# Editing a nanobody against a Pseudomonas Knr4/Smi1-like protein

The binder covered a loop-rich face of a Knr4/Smi1-like domain-containing protein from Pseudomonas, where acidic side chains lay among hydrophobic patches and exposed backbone. It was a 123-residue nanobody, reaching that face with all three CDRs and part of its framework. All structures and binding outcomes here were computed, with no experimental measurements behind them.

Target sequence: MSMYLDYQNAKGKGSLIDRMIPISPNDEAAIRALYPAIPADYIDFLLTVGAGEIGDAAFELYSGPVEPEEIYGDSDGVENVLLIGDDLQGYNVGYDIDTWNVVEIDPTNRRTRKVASNFESFIRALVTTYS

Starting nanobody: QVKLEESGGGSVQAGGSLRLSCAASGHIYRILYMGWFRQVPGKEREGVARIIAASGIAWYADSVRDRFTISQDNAKNTVYLQMNSLKLEDTAIYYCTLLYRPSAGSPLVESVWGQGTQVTVSS

Co-folded model of the target and the binder:
Amino acid sequence: MSMYLDYQNAKGKGSLIDRMIPISPNDEAAIRALYPAIPADYIDFLLTVGAGEIGDAAFELYSGPVEPEEIYGDSDGVENVLLIGDDLQGYNVGYDIDTWNVVEIDPTNRRTRKVASNFESFIRALVTTYS
Amino acid sequence: QVKLEESGGGSVQAGGSLRLSCAASGHIYRILYMGWFRQVPGKEREGVARIIAASGIAWYADSVRDRFTISQDNAKNTVYLQMNSLKLEDTAIYYCTLLYRPSAGSPLVESVWGQGTQVTVSS
Repeated sequence: MSMYLDYQNAKGKGSLIDRMIPISPNDEAAIRALYPAIPADYIDFLLTVGAGEIGDAAFELYSGPVEPEEIYGDSDGVENVLLIGDDLQGYNVGYDIDTWNVVEIDPTNRRTRKVASNFESFIRALVTTYS
Repeated sequence: QVKLEESGGGSVQAGGSLRLSCAASGHIYRILYMGWFRQVPGKEREGVARIIAASGIAWYADSVRDRFTISQDNAKNTVYLQMNSLKLEDTAIYYCTLLYRPSAGSPLVESVWGQGTQVTVSS
């Protein structure tokens, strides 16, 4: 059973997650092939609630992990990070692949700051903040 | 498939200026980032600048800060890099990059980059 049934029940009723679009089983398979250790709570959210824009331009959750080089042009200072979204104000959010903590990346110096121990905690806090 | 068309490269003397342009064409629902990186053959590539499409907030590598300016025209899906006070070490192939969603009906995010444009700075 999905750990996000409450969000699924809220979709389409004026919630912050209304515009999110679930990824496909093929998308899930591709992510797991590239990142076998990817946390299940993150994948459950992508499959059952979705990816895309949260709230009124408050956050963009990517449809899967993005390597830092694709956004920054290089991985200097963030070699151990997989990016999963951004606040649309310059701060990316990602996974530290050594710990699988959720981290925020400061755009000015690429220093990371732990913001949650797992994706479920992160996303629930985020949705609560913008409610 | 989205295509990036880069222009504005060339040769210039140190202290000079160039303006790079990159226009995105194809099926684009939403652009997340536009940016530039550069590479000197035999060296690792270096991120130069990026801009968040929704907010216009920009990031710059330390090596180009205060000399280069990234800007965008979202109506034309185009990003620009104004390069002032050019130095010999700015000589490189410059690549435009884009992170985007192709379709409103899919959450898929894709990245694409151009073929590159040569910038050569001489003394």

Numbering runs sequentially along each chain rather than by an antibody scheme. Every edit was made in the binder.

## 1. Position 108

For binding to the target, leucine 108 to proline was predicted to be highly detrimental. This CDR3 leucine had only grazed the target's Ser63, and the variant could not be placed reliably. Its binder neighbours Pro107 and Val109 both hydrogen-bonded to Ser63 through their backbones, so a second consecutive proline may have distorted that stretch.

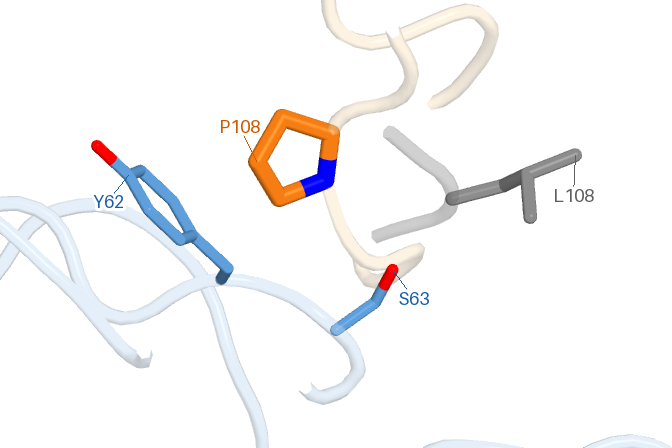
Leucine 108 to proline, overlaid on the earlier pose near Tyr62 and Ser63, with the old side chain gray, the new one orange and target residues blue. Each close-up shows one of several predicted models, with close polar atoms joined by dashes; the text counts only contacts that most of the models share.

## 2. Positions 99 and 108

It seemed that leucine 99 to isoleucine with leucine 108 to phenylalanine was very unfavorable to modelled binding. Leu99 in CDR3 had rested against the target's Tyr62 and Ile71, and no dependable binding arrangement emerged afterwards. Branching nearer the backbone might have spoiled that fit, but the added ring at 108 could equally have been responsible.

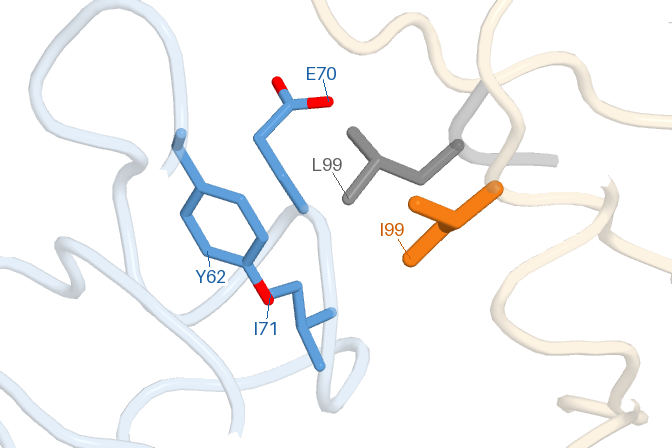
Leucine 99 to isoleucine, with the target's Tyr62, Glu70 and Ile71.

## 3. Positions 32 and 107

Carrying leucine 32 to asparagine and proline 107 to valine, the binder was expected to attach much less firmly. Leu32 in CDR1 had lain against the target's Glu60 and Tyr62, while Pro107 nestled among the target's Ile21, Ile23, Ala51 and Ser63. The variant's position was uncertain. Added polarity at 32 and loss of the rigid ring at 107 were both plausible causes.

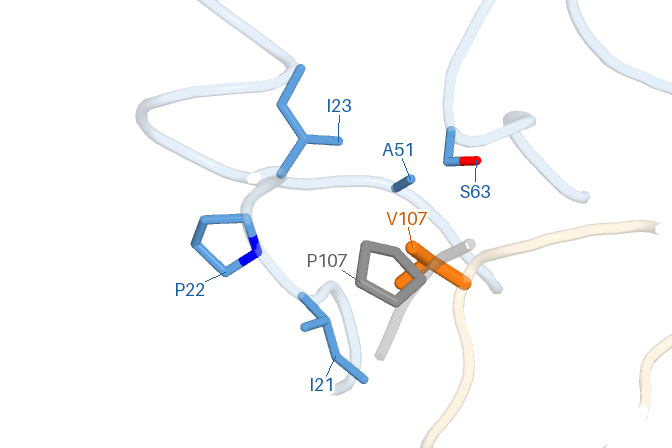
Proline 107 to valine, with the target's Ile21, Ile23, Ala51 and Ser63.

## 4. Position 33

The tyrosine 33 to methionine variant was predicted to reduce affinity. This CDR1 tyrosine had packed against the target's Ile71 and Asp86 and hydrogen-bonded to Asp86 and Asn92. Methionine, which yielded no trustworthy complex, is hydrophobic but lacks the flat ring and hydroxyl that probably suited this partly polar site.

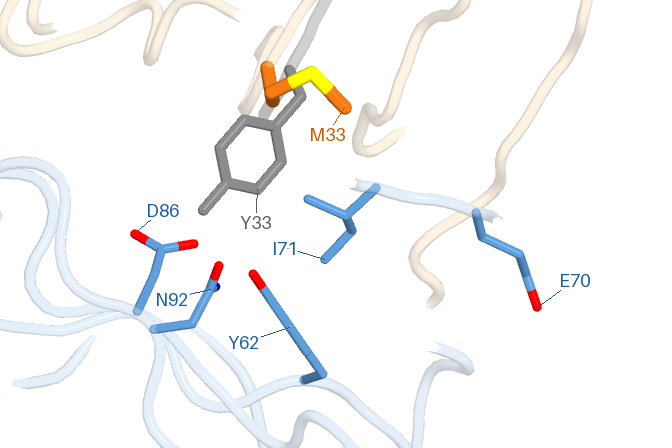
Tyrosine 33 to methionine, with the target's Ile71, Asp86 and Asn92.

## 5. Positions 33 and 108

Tyrosine 33 to lysine plus leucine 108 to tyrosine was computed to be severely detrimental to binding. Lysine might in principle have paired with the target's Asp86, but it gave up the ring that had covered Ile71. With no credible docking to inspect, that loss could not be separated from the extra bulk at 108.

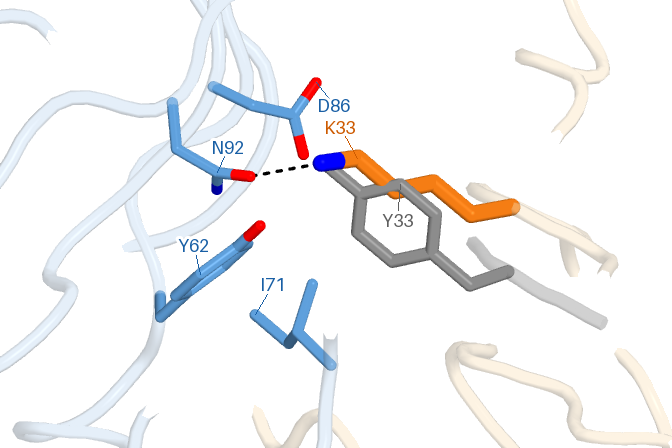
Tyrosine 33 to lysine, with the target's Ile71, Asp86 and Asn92.

## 6. Positions 30 and 108

Placed in the best design so far, arginine 30 to glutamine and leucine 108 to phenylalanine appeared strongly unfavorable to predicted binding. Arg30 in CDR1 had formed salt bridges with the target's Glu53 and Glu60, which neutral glutamine cannot do. The variant's placement was unresolved, however, and the phenylalanine had also been present in step 2, so lost charge was only one candidate explanation.

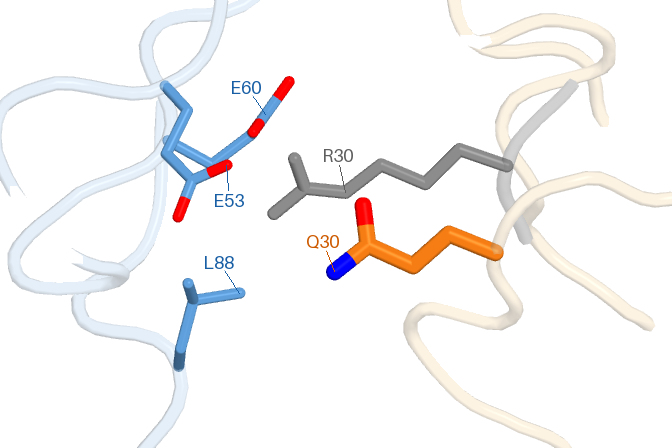
Arginine 30 to glutamine, with the target's Glu53 and Glu60.

## 7. Position 52

Carrying isoleucine 52 to tryptophan, the binder was predicted to hold the target less firmly. Ile52 in CDR2 had fitted against the target's Leu88, Gln89 and Gly90. The large indole may have been too much for that spot, although no reliable complex was available to confirm crowding.

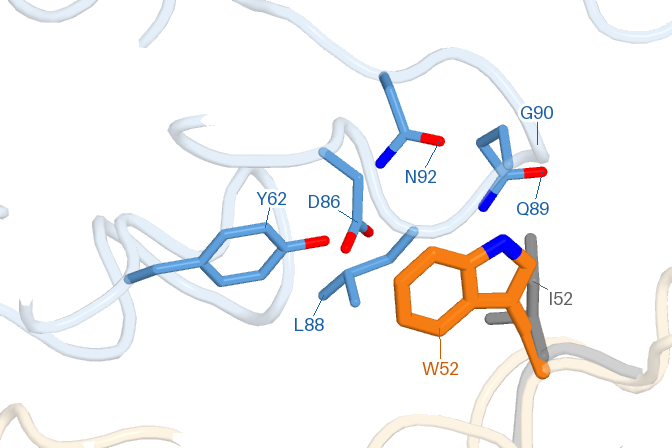
Isoleucine 52 to tryptophan, overlaid on the earlier pose beside the target's Leu88, Gln89 and Gly90.

## 8. Positions 108 and 111

The variant combining leucine 108 to glycine and serine 111 to asparagine had lower predicted affinity. Glycine still brushed the target's Ser63, as leucine had. In CDR3, Ser111 had both packed against and hydrogen-bonded to the target's Glu70, whereas asparagine made only a hydrogen bond to its backbone. The cost could have come from that looser fit or from glycine making the loop more flexible.

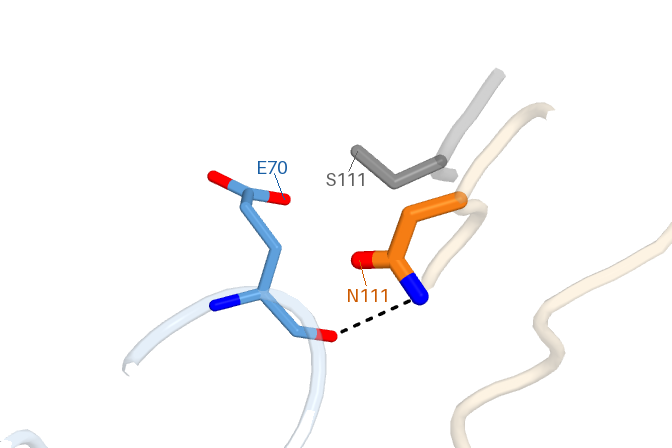
Serine 111 to asparagine, with the target's Glu70.

## 9. Positions 52 and 101

For modelled binding, isoleucine 52 to methionine with arginine 101 to lysine was highly detrimental. Methionine put a flexible chain where a compact one had met the target's Leu88 loop. Arg101 in CDR3 had only skimmed the target's Ile21, Gly52 and Glu60, and lysine preserved its charge. The variant found no convincing position, and the contacts did not explain so large a drop.

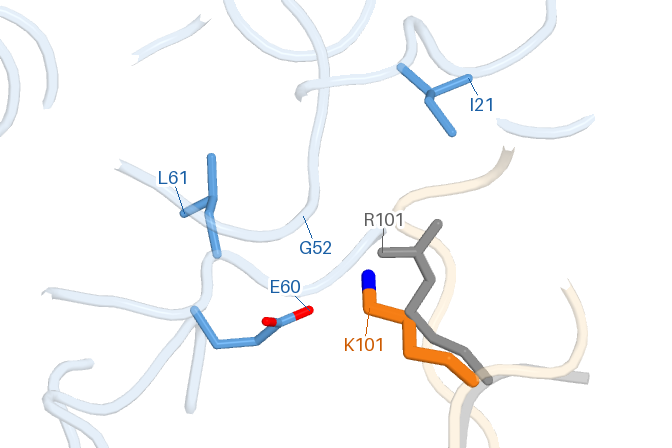
Arginine 101 to lysine, overlaid on the earlier pose near the target's Ile21, Gly52 and Glu60.

## 10. Positions 33 and 106

Tyrosine 33 to tryptophan together with serine 106 to arginine seemed very unfavorable to computed binding. Tryptophan enlarged the ring and removed the hydroxyl near the target's Asp86 and Asn92. Arginine brought bulk and charge to a CDR3 position that had scarcely met the target's hydrophobic Ile21. Either could have left the complex poorly defined, and the starting design remained the best design so far.

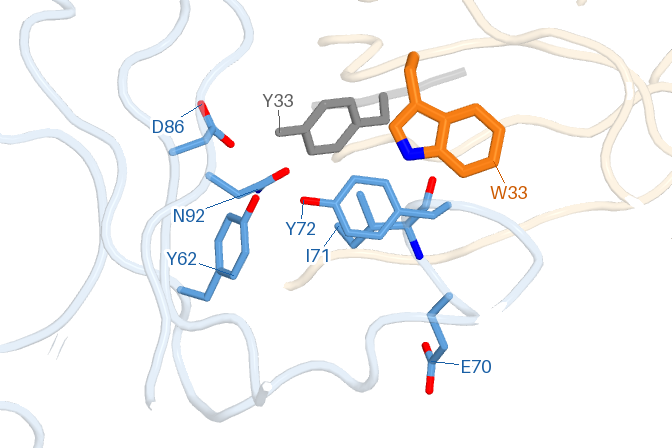
Tyrosine 33 to tryptophan, with the target's Ile71, Asp86 and Asn92.

## 11. Positions 30 and 105

Carrying arginine 30 to lysine and glycine 105 to asparagine, the binder was expected to attach more firmly. Lysine kept the salt bridges to the target's Glu53 and Glu60, though not arginine's packing against Glu53. Asn105 in CDR3 touched the target's Ile21 as lightly as glycine had. These contacts did not account for the gain, and neither edit could be credited alone. Both were carried forward into the new best design so far.

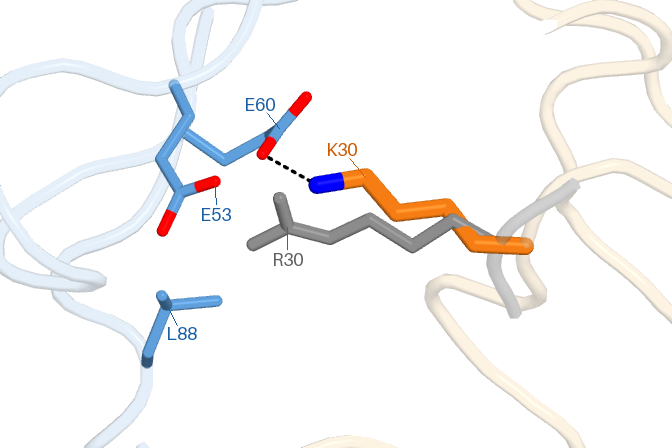
Arginine 30 to lysine, with the target's Glu53 and Glu60.

## 12. Position 32

The leucine 32 to histidine variant was predicted to reduce affinity sharply. Leucine had supplied a nonpolar surface against the target's Tyr62 and Glu60, and with histidine the binder had no well-supported placement. Together with the asparagine in step 3, this suggested that polar side chains suited the site poorly, despite the nearby acid.

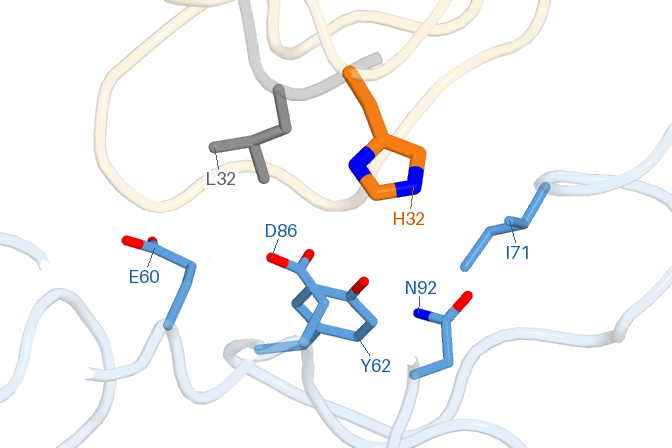
Leucine 32 to histidine, with the target's Glu60 and Tyr62.

## 13. Position 55

For binding to the target, serine 55 to glycine was predicted to be strongly detrimental. Ser55 in CDR2 had hydrogen-bonded to the backbone of the target's Leu88. Glycine has no hydroxyl for that bond and also loosens a loop, either of which might explain why no dependable complex emerged.

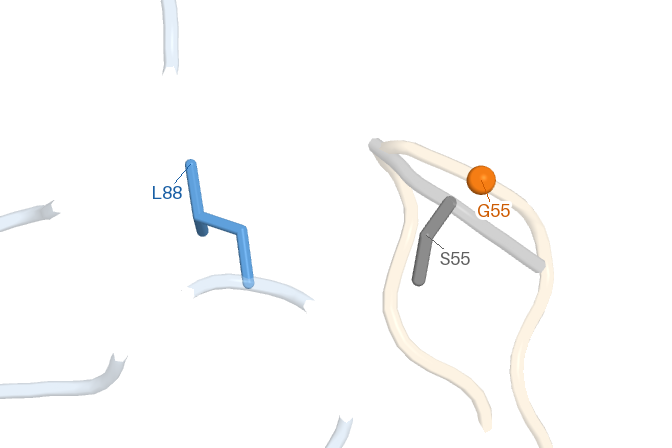
Serine 55 to glycine, overlaid on the earlier pose beside the target's Leu88.

## 14. Position 33

Placed alone in the best design so far, tyrosine 33 to tryptophan appeared very unfavorable to predicted binding. Tryptophan still lay against the target's Ile71 but lost the packing on Asp86 and the hydrogen bonds to Asp86 and Asn92. Elsewhere, the binder's Phe37 gained contact with the target's Tyr72, but binder Leu32 left target Tyr62, and binder Arg45 lost target Glu69 and Gly73. The larger ring had probably shifted how the whole nanobody sat.

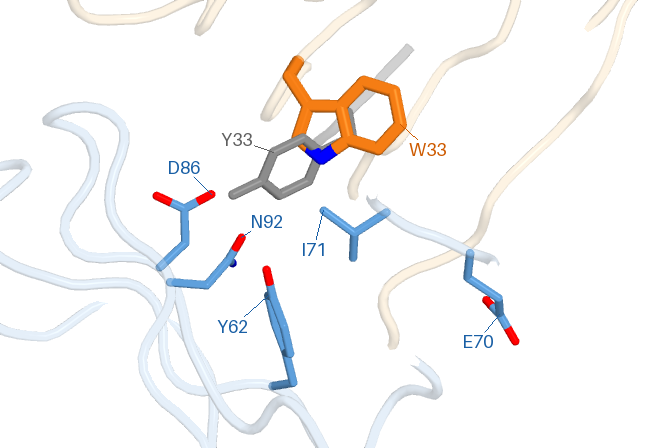
Tyrosine 33 to tryptophan, with the target's Tyr62, Ile71, Asp86 and Asn92.

## 15. Positions 52 and 111

With isoleucine 52 to glycine and serine 111 to histidine, the binder was expected to attach far less firmly. Ile52 had been resting on the target's Leu88, whereas glycine made no lasting contact. Histidine still packed against the target's Glu70 and hydrogen-bonded to its backbone, while the binder's Arg45 lost its packing on the target's Glu69. The emptied space at 52 was a plausible cause, though histidine may have contributed.

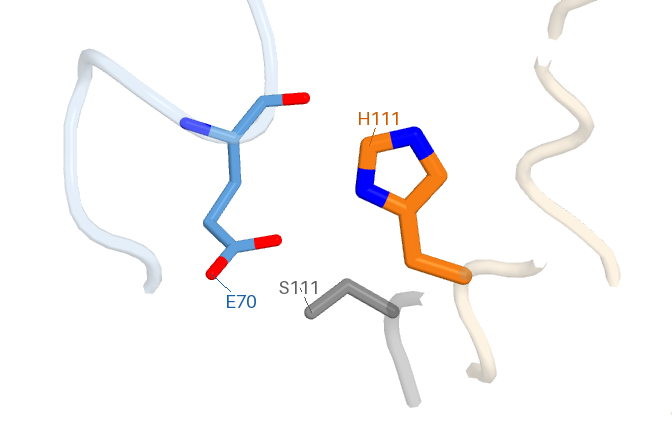
Serine 111 to histidine, with the target's Glu70.

## 16. Position 55

The serine 55 to threonine variant was predicted to enhance affinity greatly. Threonine retained the hydrogen bond to the backbone of the target's Leu88 and added packing against that residue, presumably through its extra methyl group. The binder's Trp59 also gained contact with the target's Gln89, while binder Arg50 came close to the like-charged target Arg110. Alongside step 13, this suggested that the site rewarded a hydroxyl with a little nonpolar bulk. The edit was kept.

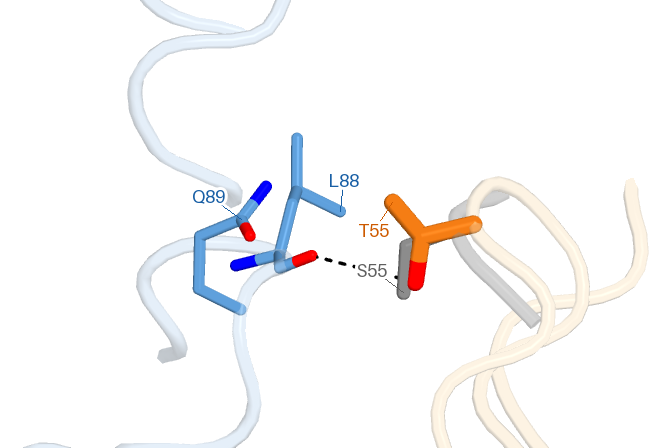
Serine 55 to threonine, with the target's Leu88 and Gln89.

## The resulting design

The best design overall came from step 16 and carried arginine 30 to lysine, glycine 105 to asparagine and serine 55 to threonine. Its predicted binding was far better than the starting design's, and its interface was modelled with confidence.

Final nanobody: QVKLEESGGGSVQAGGSLRLSCAASGHIYKILYMGWFRQVPGKEREGVARIIAATGIAWYADSVRDRFTISQDNAKNTVYLQMNSLKLEDTAIYYCTLLYRPSANSPLVESVWGQGTQVTVSS

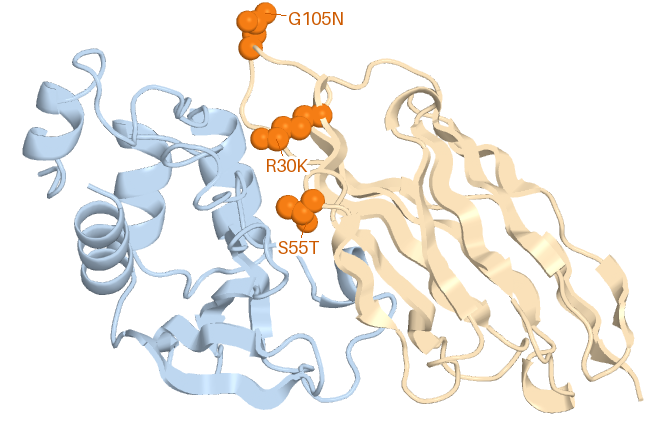
The whole final complex, with the target pale blue, the binder pale orange and side chains that differ from the start as orange spheres.

## What this target wants from a binder

The predictions favored threonine at binder position 55, bonding to and packing against the target's Leu88, with a medium-sized hydrophobe such as isoleucine at 52. They favored leucine at 32 against the target's Tyr62 and Glu60, and tyrosine at 33 against Ile71 and Asp86. That tyrosine's hydrogen bonds were absent from the final model, so its shape may have mattered more than its hydroxyl.

Other preferences rested on paired edits and were less certain: a positive charge at 30 facing the target's Glu53 and Glu60, leucine at 99 on Ile71, proline at 107 against Ile21 and Ile23, and serine at 111 beside Glu70. The binder's Phe37, Arg45, Gly47, Arg50, Ile57, Trp59 and Val109 also made contact but were never varied.

The predictions argued against tryptophan at 33 or 52, methionine at 33, histidine at 32, glycine at 55 and proline at 108. Every variant that replaced the binder's Leu108 fared worse, so light contact was no guarantee that a position was free to change. Overall, they favored small edits that preserved existing charge pairs and bonds to the target's backbone while adding a little packing.